The most distinctive residue of this site was an aspartate, the first acidic residue in a short loop of four, on a cupin type-2 domain-containing protein from Actinomycetes. Cupins are compact β-barrel proteins. The binder was an antibody Fv, with a heavy chain (HC) and a light chain (LC).

Target sequence: MTETPRRVADSTDFARVPPASGSAWRLDSPARDLDANIIALTPGDTIDRHNGPALDVLIHVISGSGVLATDDEDIALSPGAIVWLPRRTPRAFTACEHGLSYLSVHQRKPGLSIGIAPPQ

Starting binder sequence: VH: QVQLVQSGAEVKKPGASVKVSCKASGYTKRILSTNWVRQAPGQGLEWIGWIFRIVDDTKYNEKFKGRVTMTRDTSISTAYMELSRLRSDDTAVYYCATTRRYHPWLLLYWGQGTLVTVSS VL: DIQMTQSPSSLSASVGDRVTITCKASQNINNRLAWFQQKPGKAPKALIYSASSLLSGVPSRFSGSGSGTDFTLTISSLQPEDFATYYCQQARSNSITFGQGTKLEIK

Backbone model:
Amino acid sequence: MTETPRRVADSTDFARVPPASGSAWRLDSPARDLDANIIALTPGDTIDRHNGPALDVLIHVISGSGVLATDDEDIALSPGAIVWLPRRTPRAFTACEHGLSYLSVHQRKPGLSIGIAPPQ
Amino acid sequence: QVQLVQSGAEVKKPGASVKVSCKASGYTKRILSTNWVRQAPGQGLEWIGWIFRIVDDTKYNEKFKGRVTMTRDTSISTAYMELSRLRSDDTAVYYCATTRRYHPWLLLYWGQGTLVTVSS
Amino acid sequence: DIQMTQSPSSLSASVGDRVTITCKASQNINNRLAWFQQKPGKAPKALIYSASSLLSGVPSRFSGSGSGTDFTLTISSLQPEDFATYYCQQARSNSITFGQGTKLEIK
């Protein structure tokens, strides 16, 4: 029932893109008010254009490179980039030759879908 | 609405190099990558490689690795392909083709083509 | 790399005929397939993306179907201007590959 401070991940463990795209790590504390995932995309893989959730999202690029496409300007993704995605904005991801890994964090809203699943 | 205009036809001798340019106009900020494709007389389409617009990333077909270099100059919305150590079987029409956001590997817009003839 | 095998390599048909061209991928590409038309001396022109979605300005007699590895381009009523070579392209992998082409002759 009581949560204590603990280290939950080390981003350096995700410096190499895994052989499959998807959620490579998820914050799983049962009493959390944040959702966090580390998303991996293999080289050339994509997350198709979709509307974001009804929640603001913050992402931090861990490794690789890619392009975050929006209806406004496209955003180059490189290690260390921090990008704010306002709620409900359309977005798409394309991983470049070496793939892409990023941390995604947003407010947890129980009982509501968090949008589109990791890449197909 | 992207229009691609390529440099003019070239006649080269074996062992030389050729550099073909591809200037984009219209909604150039929606270009994700520029691809190069060639077509030998009476033959099909052969992909050579791509270069991204806003990230430093390229990929070359293994057949051309070591002989091809792709560059871009974003200030004039122009991409370049240089092919070195030319041989007679490099005679082809060379096309540039762009992808756009949301369809990252679809070659949506094509240039008019550049005939490169390699002969003694 | 993902190999794309297109068939037939050529075919002849009359105006008004229903024409079918197939494209087979060497591995699952989901619906990431595009169809192109190329007329002599011209660059290819995109017709269909995502296996079945028509690009703007493409006549409704063109349709695409399939998913996974097997895909079909259909022209429901062939017109004289449809004389061309047709190519498929997989758009799943960042190593771009095309089918070998299908030459459609109107006769």

Residues were numbered sequentially along each chain. The aspartate was target D71, flanked by T70, D72, E73 and D74. In the starting design, HC Y102 hydrogen-bonded to D71, while the side chain of HC R101 bonded to the backbone of T70, D71 and D72 and formed a salt bridge with D74. Beside this acidic loop lay an apolar strand surface, including V67, I75 and A76, which met CDR-H2. Further acidic residues, D45, D48 and E97, lay around the edge. Structures and outcomes alike were computed: a model's judgement of each interface, not a laboratory measurement, settled every comparison. Each variant was compared with the working design, the best found up to that point.

## HC R101L + HC Y102F + LC R92Y

This variant was predicted to show far weaker binding than the working design, which stayed as it was. HC R101 and Y102, in CDR-H3, held the acidic loop as described above, and Y102 also packed against R49, A69 and A92. LC R92, in CDR-L3, formed a salt bridge with D45. The three new side chains were not placed reliably, so their contacts could not be described. The likely cause was the loss of charge and polarity opposite acidic residues, although the three replacements could not be separated.

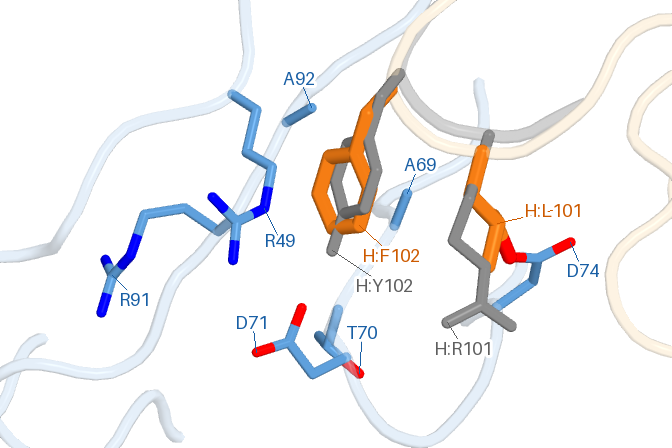
Close-up of HC R101L and HC Y102F near target residues T70, D71 and D74, with the old side chains in gray, the new ones in orange and the target's residues in blue. Dashes in these pictures mark polar contacts in a single prediction; the text goes by what most predictions agree on, which may be fewer bonds.

## HC W50L

This replacement was predicted to push binding upward, and it was carried into the working design. HC W50, in CDR-H2, had packed against E97, whereas L50 made no lasting contact with the target. Elsewhere, HC V55 gained packing on C96 and HC R101 on D71, while HC F52 lost V67, HC P104 lost T94 and LC N94 lost G44. The exchanged contacts did not clearly explain the gain. At most, they suggested that a large aromatic side chain against a charged glutamate had contributed little.

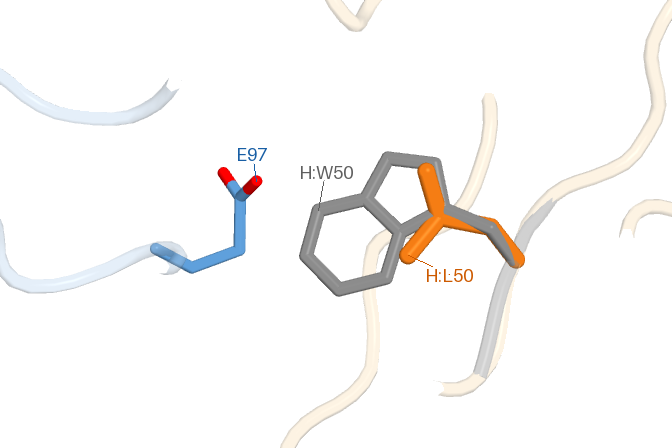
Close-up of HC W50L beside target residue E97.

## HC P104L + LC R32F

This variant was predicted to be a far weaker binder than the working design, and it was set aside. HC P104, in CDR-H3, had packed against T46. LC R32, in CDR-L1, had formed a salt bridge with D48. Neither new side chain was positioned with confidence. Phenylalanine carries no charge to pair with D48, which probably contributed, but the share due to the proline replacement remained unknown.

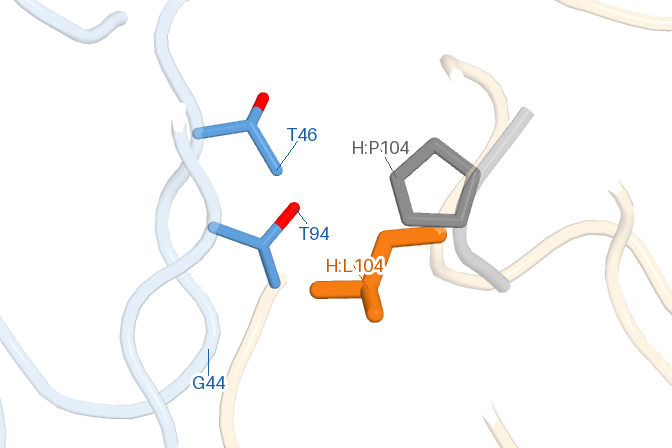
Close-up of HC P104L near target residues G44, T46 and T94.

## HC L32W + HC R101P

The predicted effect on binding, judged against the working design, was a reduction, and the working design was kept. In CDR-H1, L32 had packed on V67, and W32 spread over G66, V67, T94 and C96. In CDR-H3, P101 packed on V67 and D74 but lost the arginine's hydrogen bonds to the backbone of T70 and D72 and its salt bridge with D74. HC R30 took up a salt bridge with D74 and hydrogen bonds to the backbone of T70 and D71, while HC K29 lost its salt bridge with E73 and HC I54 its packing on D74 and I75. The broader tryptophan contact and the help from R30 apparently did not make up for these losses.

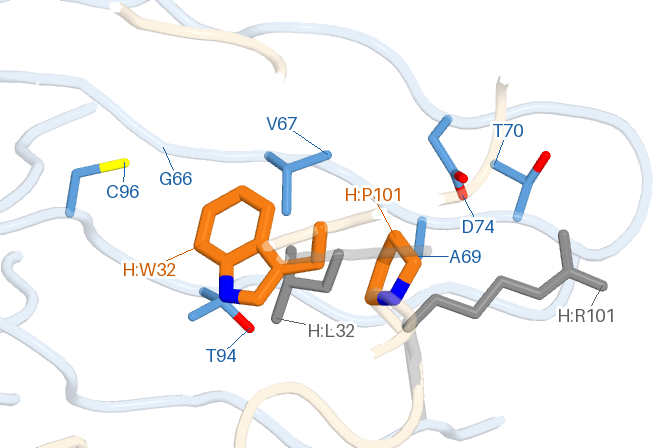
Close-up of HC L32W and HC R101P near target residues V67, T70, D74 and C96.

## HC F52N + HC K59R + LC R32G

For this variant, the predicted binding affinity declined sharply, and none of the replacements was kept. In CDR-H2, F52 had packed against C96, and K59 had both packed against E97 and formed a salt bridge with it. LC R32 had again paired with D48. The model gave no dependable position for any of the new side chains. K59R preserved the positive charge, so the losses of an aromatic side chain at HC 52 and of a charge at LC 32 were the more plausible causes, though the test did not separate them.

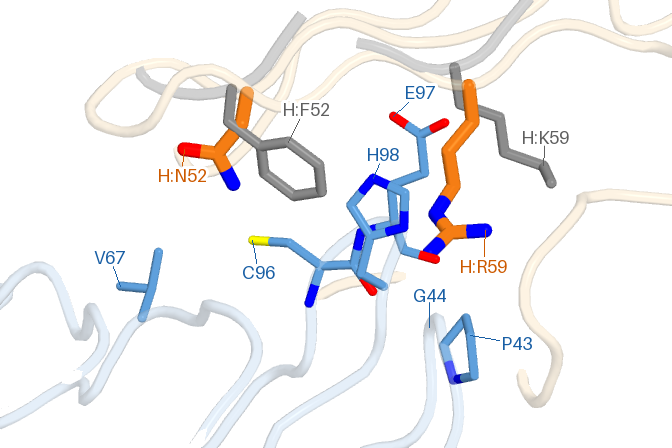
Close-up of HC F52N and HC K59R near target residues V67, C96 and E97.

## HC V55K

The predicted effect of this replacement on binding was strongly detrimental, and V55 was retained. This CDR-H2 valine had packed on A76 and C96. The lysine packed on S65 instead, HC D57 lost its packing on C96, and HC R101 lost its hydrogen bond to the backbone of D72. A charged side chain was probably a poor substitute for a small apolar one against A76.

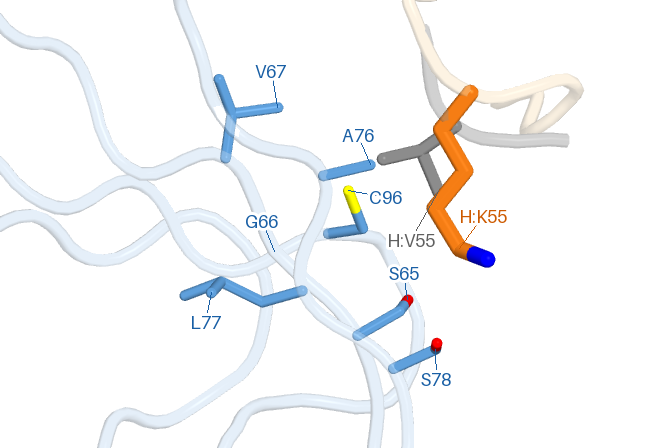
Close-up of HC V55K near target residues S65, V67, A76 and C96.

## HC Y102Q

This variant was predicted to show far weaker binding than the working design, which was left unchanged. HC Y102 had packed against R49, A69 and A92, bonded to D71, and reached the backbone of T70 and D71. Q102 held no lasting contact with the target. Glutamine is polar but has no aromatic ring, which probably left the packing surface unfilled. Here the CDR-H3 position was tested alone, so the loss could be assigned to it.

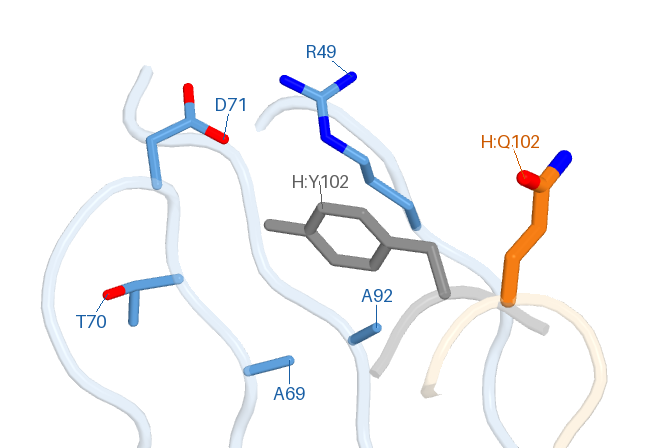
Close-up of HC Y102Q near target residues R49, A69, T70, D71 and A92.

## HC L32T + HC D56P + LC N94D

Together, these replacements were predicted to push binding upward, and all three entered the working design. HC T32 gave up the leucine's packing on V67. At position 56, in CDR-H2, neither aspartate nor proline made a lasting contact. In CDR-L3, LC N94 had hydrogen-bonded to E97, and D94 packed on G44 instead. HC D57 gained a hydrogen bond to S65 but lost one to the backbone of E97. HC P104 gained T94, HC V55 lost C96, and HC R101 lost its packing on D71. These mixed exchanges did not explain the improvement, nor did they show which replacement mattered.

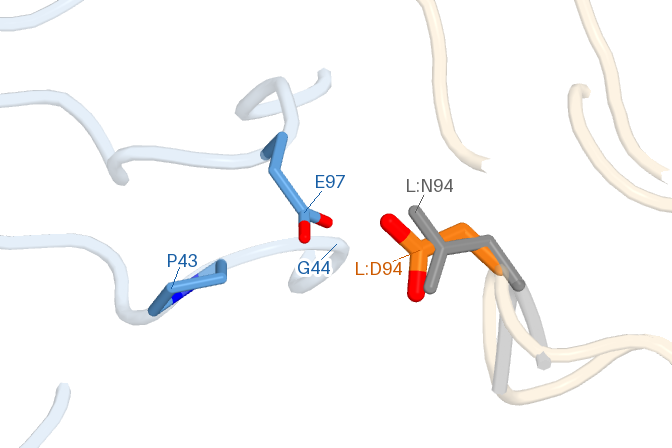
Close-up of LC N94D near target residues P43, G44 and E97.

## HC R101I + LC R92K + LC D94K

This variant was predicted to be a far weaker binder than the working design, and it was not adopted. HC R101 had bonded to the backbone of T70, D71 and D72 and paired with D74. LC R92 had paired with D45, and LC D94 had packed on G44. No new side chain had a trustworthy position. Isoleucine cannot form a salt bridge with D74, which offered one likely reason. LC R92K kept its charge while LC D94K reversed one, but their separate effects were not resolved.

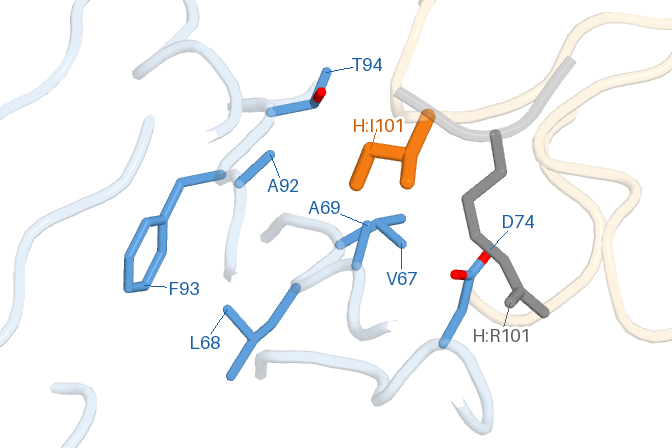
Close-up of HC R101I near target residues V67, A69, D74 and A92.

## HC F52A

The predicted effect on binding, judged against the working design, was a large reduction, so F52 stayed. The phenylalanine had packed on C96, and A52 made no lasting contact. HC D57 gained a hydrogen bond to the backbone of E97, which evidently did not compensate in the model. Alanine was probably too small to replace the aromatic side chain.

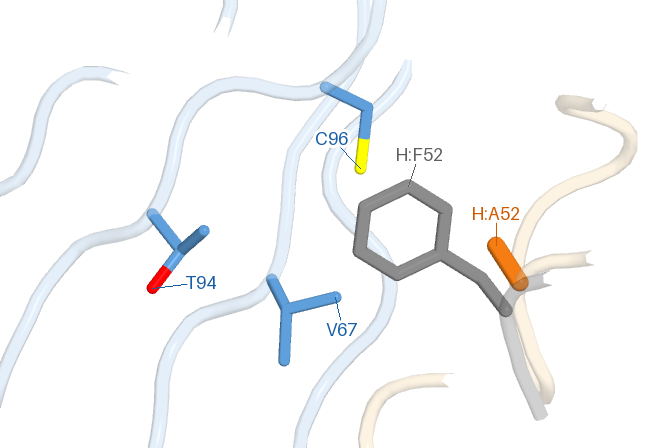
Close-up of HC F52A near target residues V67, T94 and C96.

## HC R101K + HC Y102T

For this variant, the predicted binding affinity declined sharply, and the working design was unchanged. The original pair held the acidic loop through the R101–D74 salt bridge and several hydrogen bonds, with Y102 also packing on R49, A69, T70 and A92. Neither new side chain was placed with confidence. Lysine kept the positive charge, but threonine lacked the aromatic ring, a likely contributor given the result for Y102Q. The cost of R101K itself stayed unresolved.

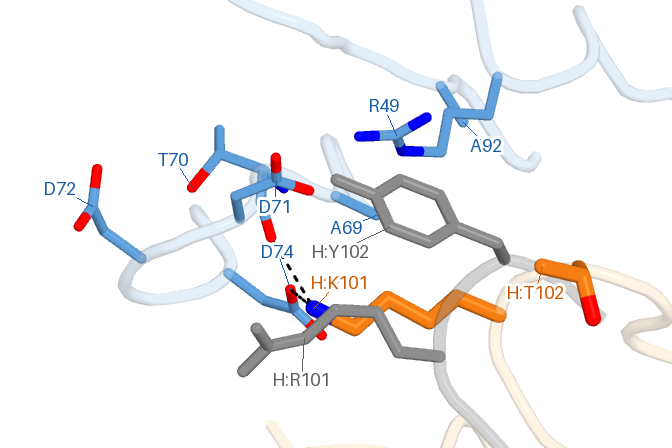
Close-up of HC R101K and HC Y102T near target residues R49, T70, D71 and D74.

## HC I54L + LC D94S

The predicted effect of this pair on binding was neutral, and the working design was kept. In CDR-H2, L54 packed on V67, D74, I75 and A76, exactly as I54 had. LC S94 only grazed G44, where D94 had packed. HC V55 exchanged A76 for C96, and HC D57 gained packing on E97 and a hydrogen bond to its backbone. Leucine and isoleucine are similar in size and both apolar, which probably accounts for the preserved contacts at position 54.

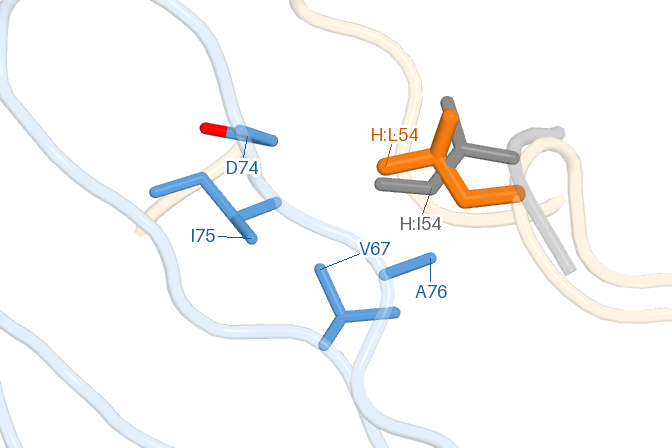
Close-up of HC I54L near target residues V67, D74, I75 and A76.

## HC D57F

This variant was predicted to show weaker binding than the working design, in which D57 was retained. This CDR-H2 aspartate had hydrogen-bonded to S65 and packed on C96. F57 packed on C96 and E97. HC F52 gained V67 and T94, and HC V55 gained V67, but HC K59 lost its packing on E97. The phenylalanine side chain cannot hydrogen-bond to S65, and the added packing apparently did not cover that loss.

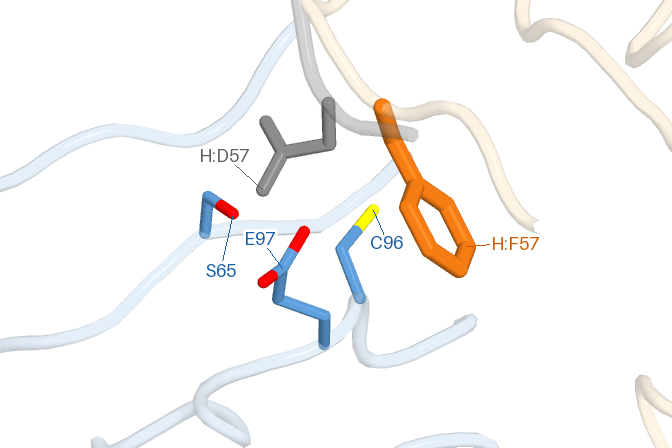
Close-up of HC D57F near target residues S65, C96 and E97.

## HC T58K + LC R32K

This pair was predicted to push binding upward, and both replacements joined the working design. In CDR-H2, K58 brushed E97 as lightly as T58 had. In CDR-L1, LC K32 preserved the salt bridge with D48. The contacts were nearly unchanged and did not explain the gain. An added positive charge near E97 may have helped, but the two replacements were not tested apart.

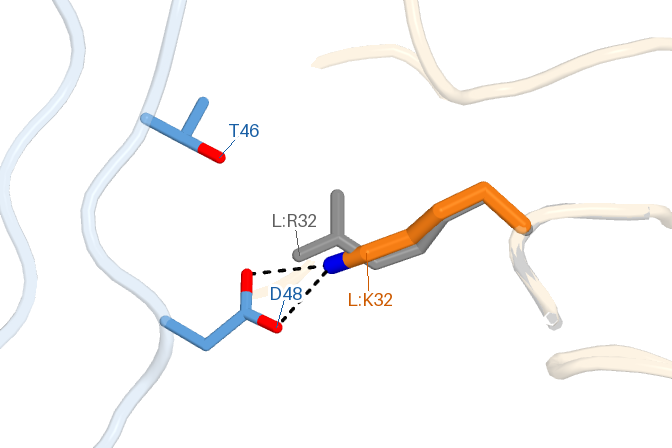
Close-up of LC R32K near target residues T46 and D48.

## HC D57G + LC D94E

This variant was predicted to be a weaker binder than the working design, which was kept. HC G57 lost the hydrogen bond to S65 and the packing on C96, and only skimmed E97. LC E94 packed on G44 just as D94 had. The salt bridge between HC R101 and D74 also disappeared. Glycine has no side chain with which to replace the aspartate's contacts, a probable cause, although LC D94E could not be excluded.

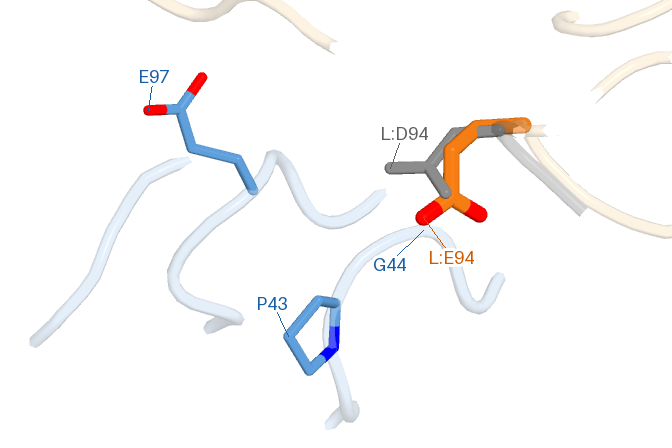
Close-up of LC D94E near target residues P43, G44 and E97.

## The best design

The best design was the one that had taken up HC T58K + LC R32K. It also carried HC W50L, HC L32T, HC D56P and LC N94D, and was predicted to bind far better than the starting design.

Final binder sequence: VH: QVQLVQSGAEVKKPGASVKVSCKASGYTKRITSTNWVRQAPGQGLEWIGLIFRIVPDKKYNEKFKGRVTMTRDTSISTAYMELSRLRSDDTAVYYCATTRRYHPWLLLYWGQGTLVTVSS VL: DIQMTQSPSSLSASVGDRVTITCKASQNINNKLAWFQQKPGKAPKALIYSASSLLSGVPSRFSGSGSGTDFTLTISSLQPEDFATYYCQQARSDSITFGQGTKLEIK

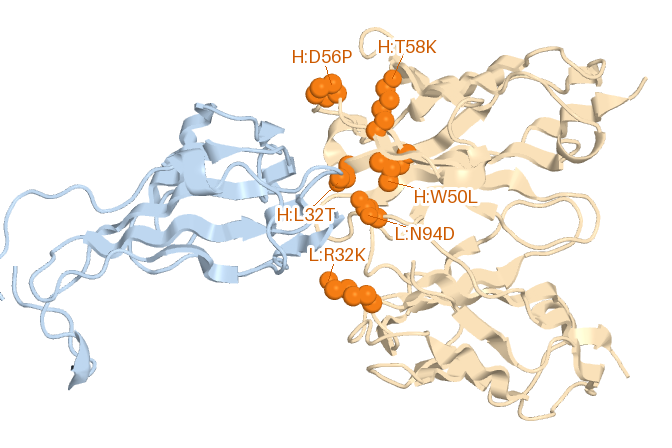
The whole final complex, with the target in pale blue, the binder in pale orange and the side chains that differ from the starting design shown as orange spheres.

## What this target wants from a binder

The predictions favored a CDR-H3 that held the acidic loop. HC Y102 was the clearest requirement: an aromatic side chain with a polar group suited D71 and the surface around A69 and A92, and glutamine alone was costly. An arginine at HC 101 suited D74 and the neighboring backbone. Every variant that replaced it was predicted to fare worse, but always alongside other replacements, so its own weight remained uncertain.

CDR-H2 needed apolar side chains over the strands. Phenylalanine was favored at HC 52 over alanine, and valine at HC 55 over lysine. At HC 54, leucine appeared tolerable in place of isoleucine. HC D57 was best left as aspartate, since phenylalanine alone weakened predicted binding and glycine did so in combination. At HC 50, the predictions favored leucine over tryptophan.

On the light chain, a positive charge at position 32 suited D48: lysine was accepted within an improved pair, while phenylalanine and glycine appeared only in much weaker predicted combinations. Arginine at LC 92 paired with D45, but its importance was never isolated. The predictions therefore advised against giving up positive charge opposite the target's aspartates, placing a charge at HC 55, or shrinking HC F52. The benefits of HC L32T, HC D56P, HC T58K and LC N94D were seen only in combination and should be treated as tentative.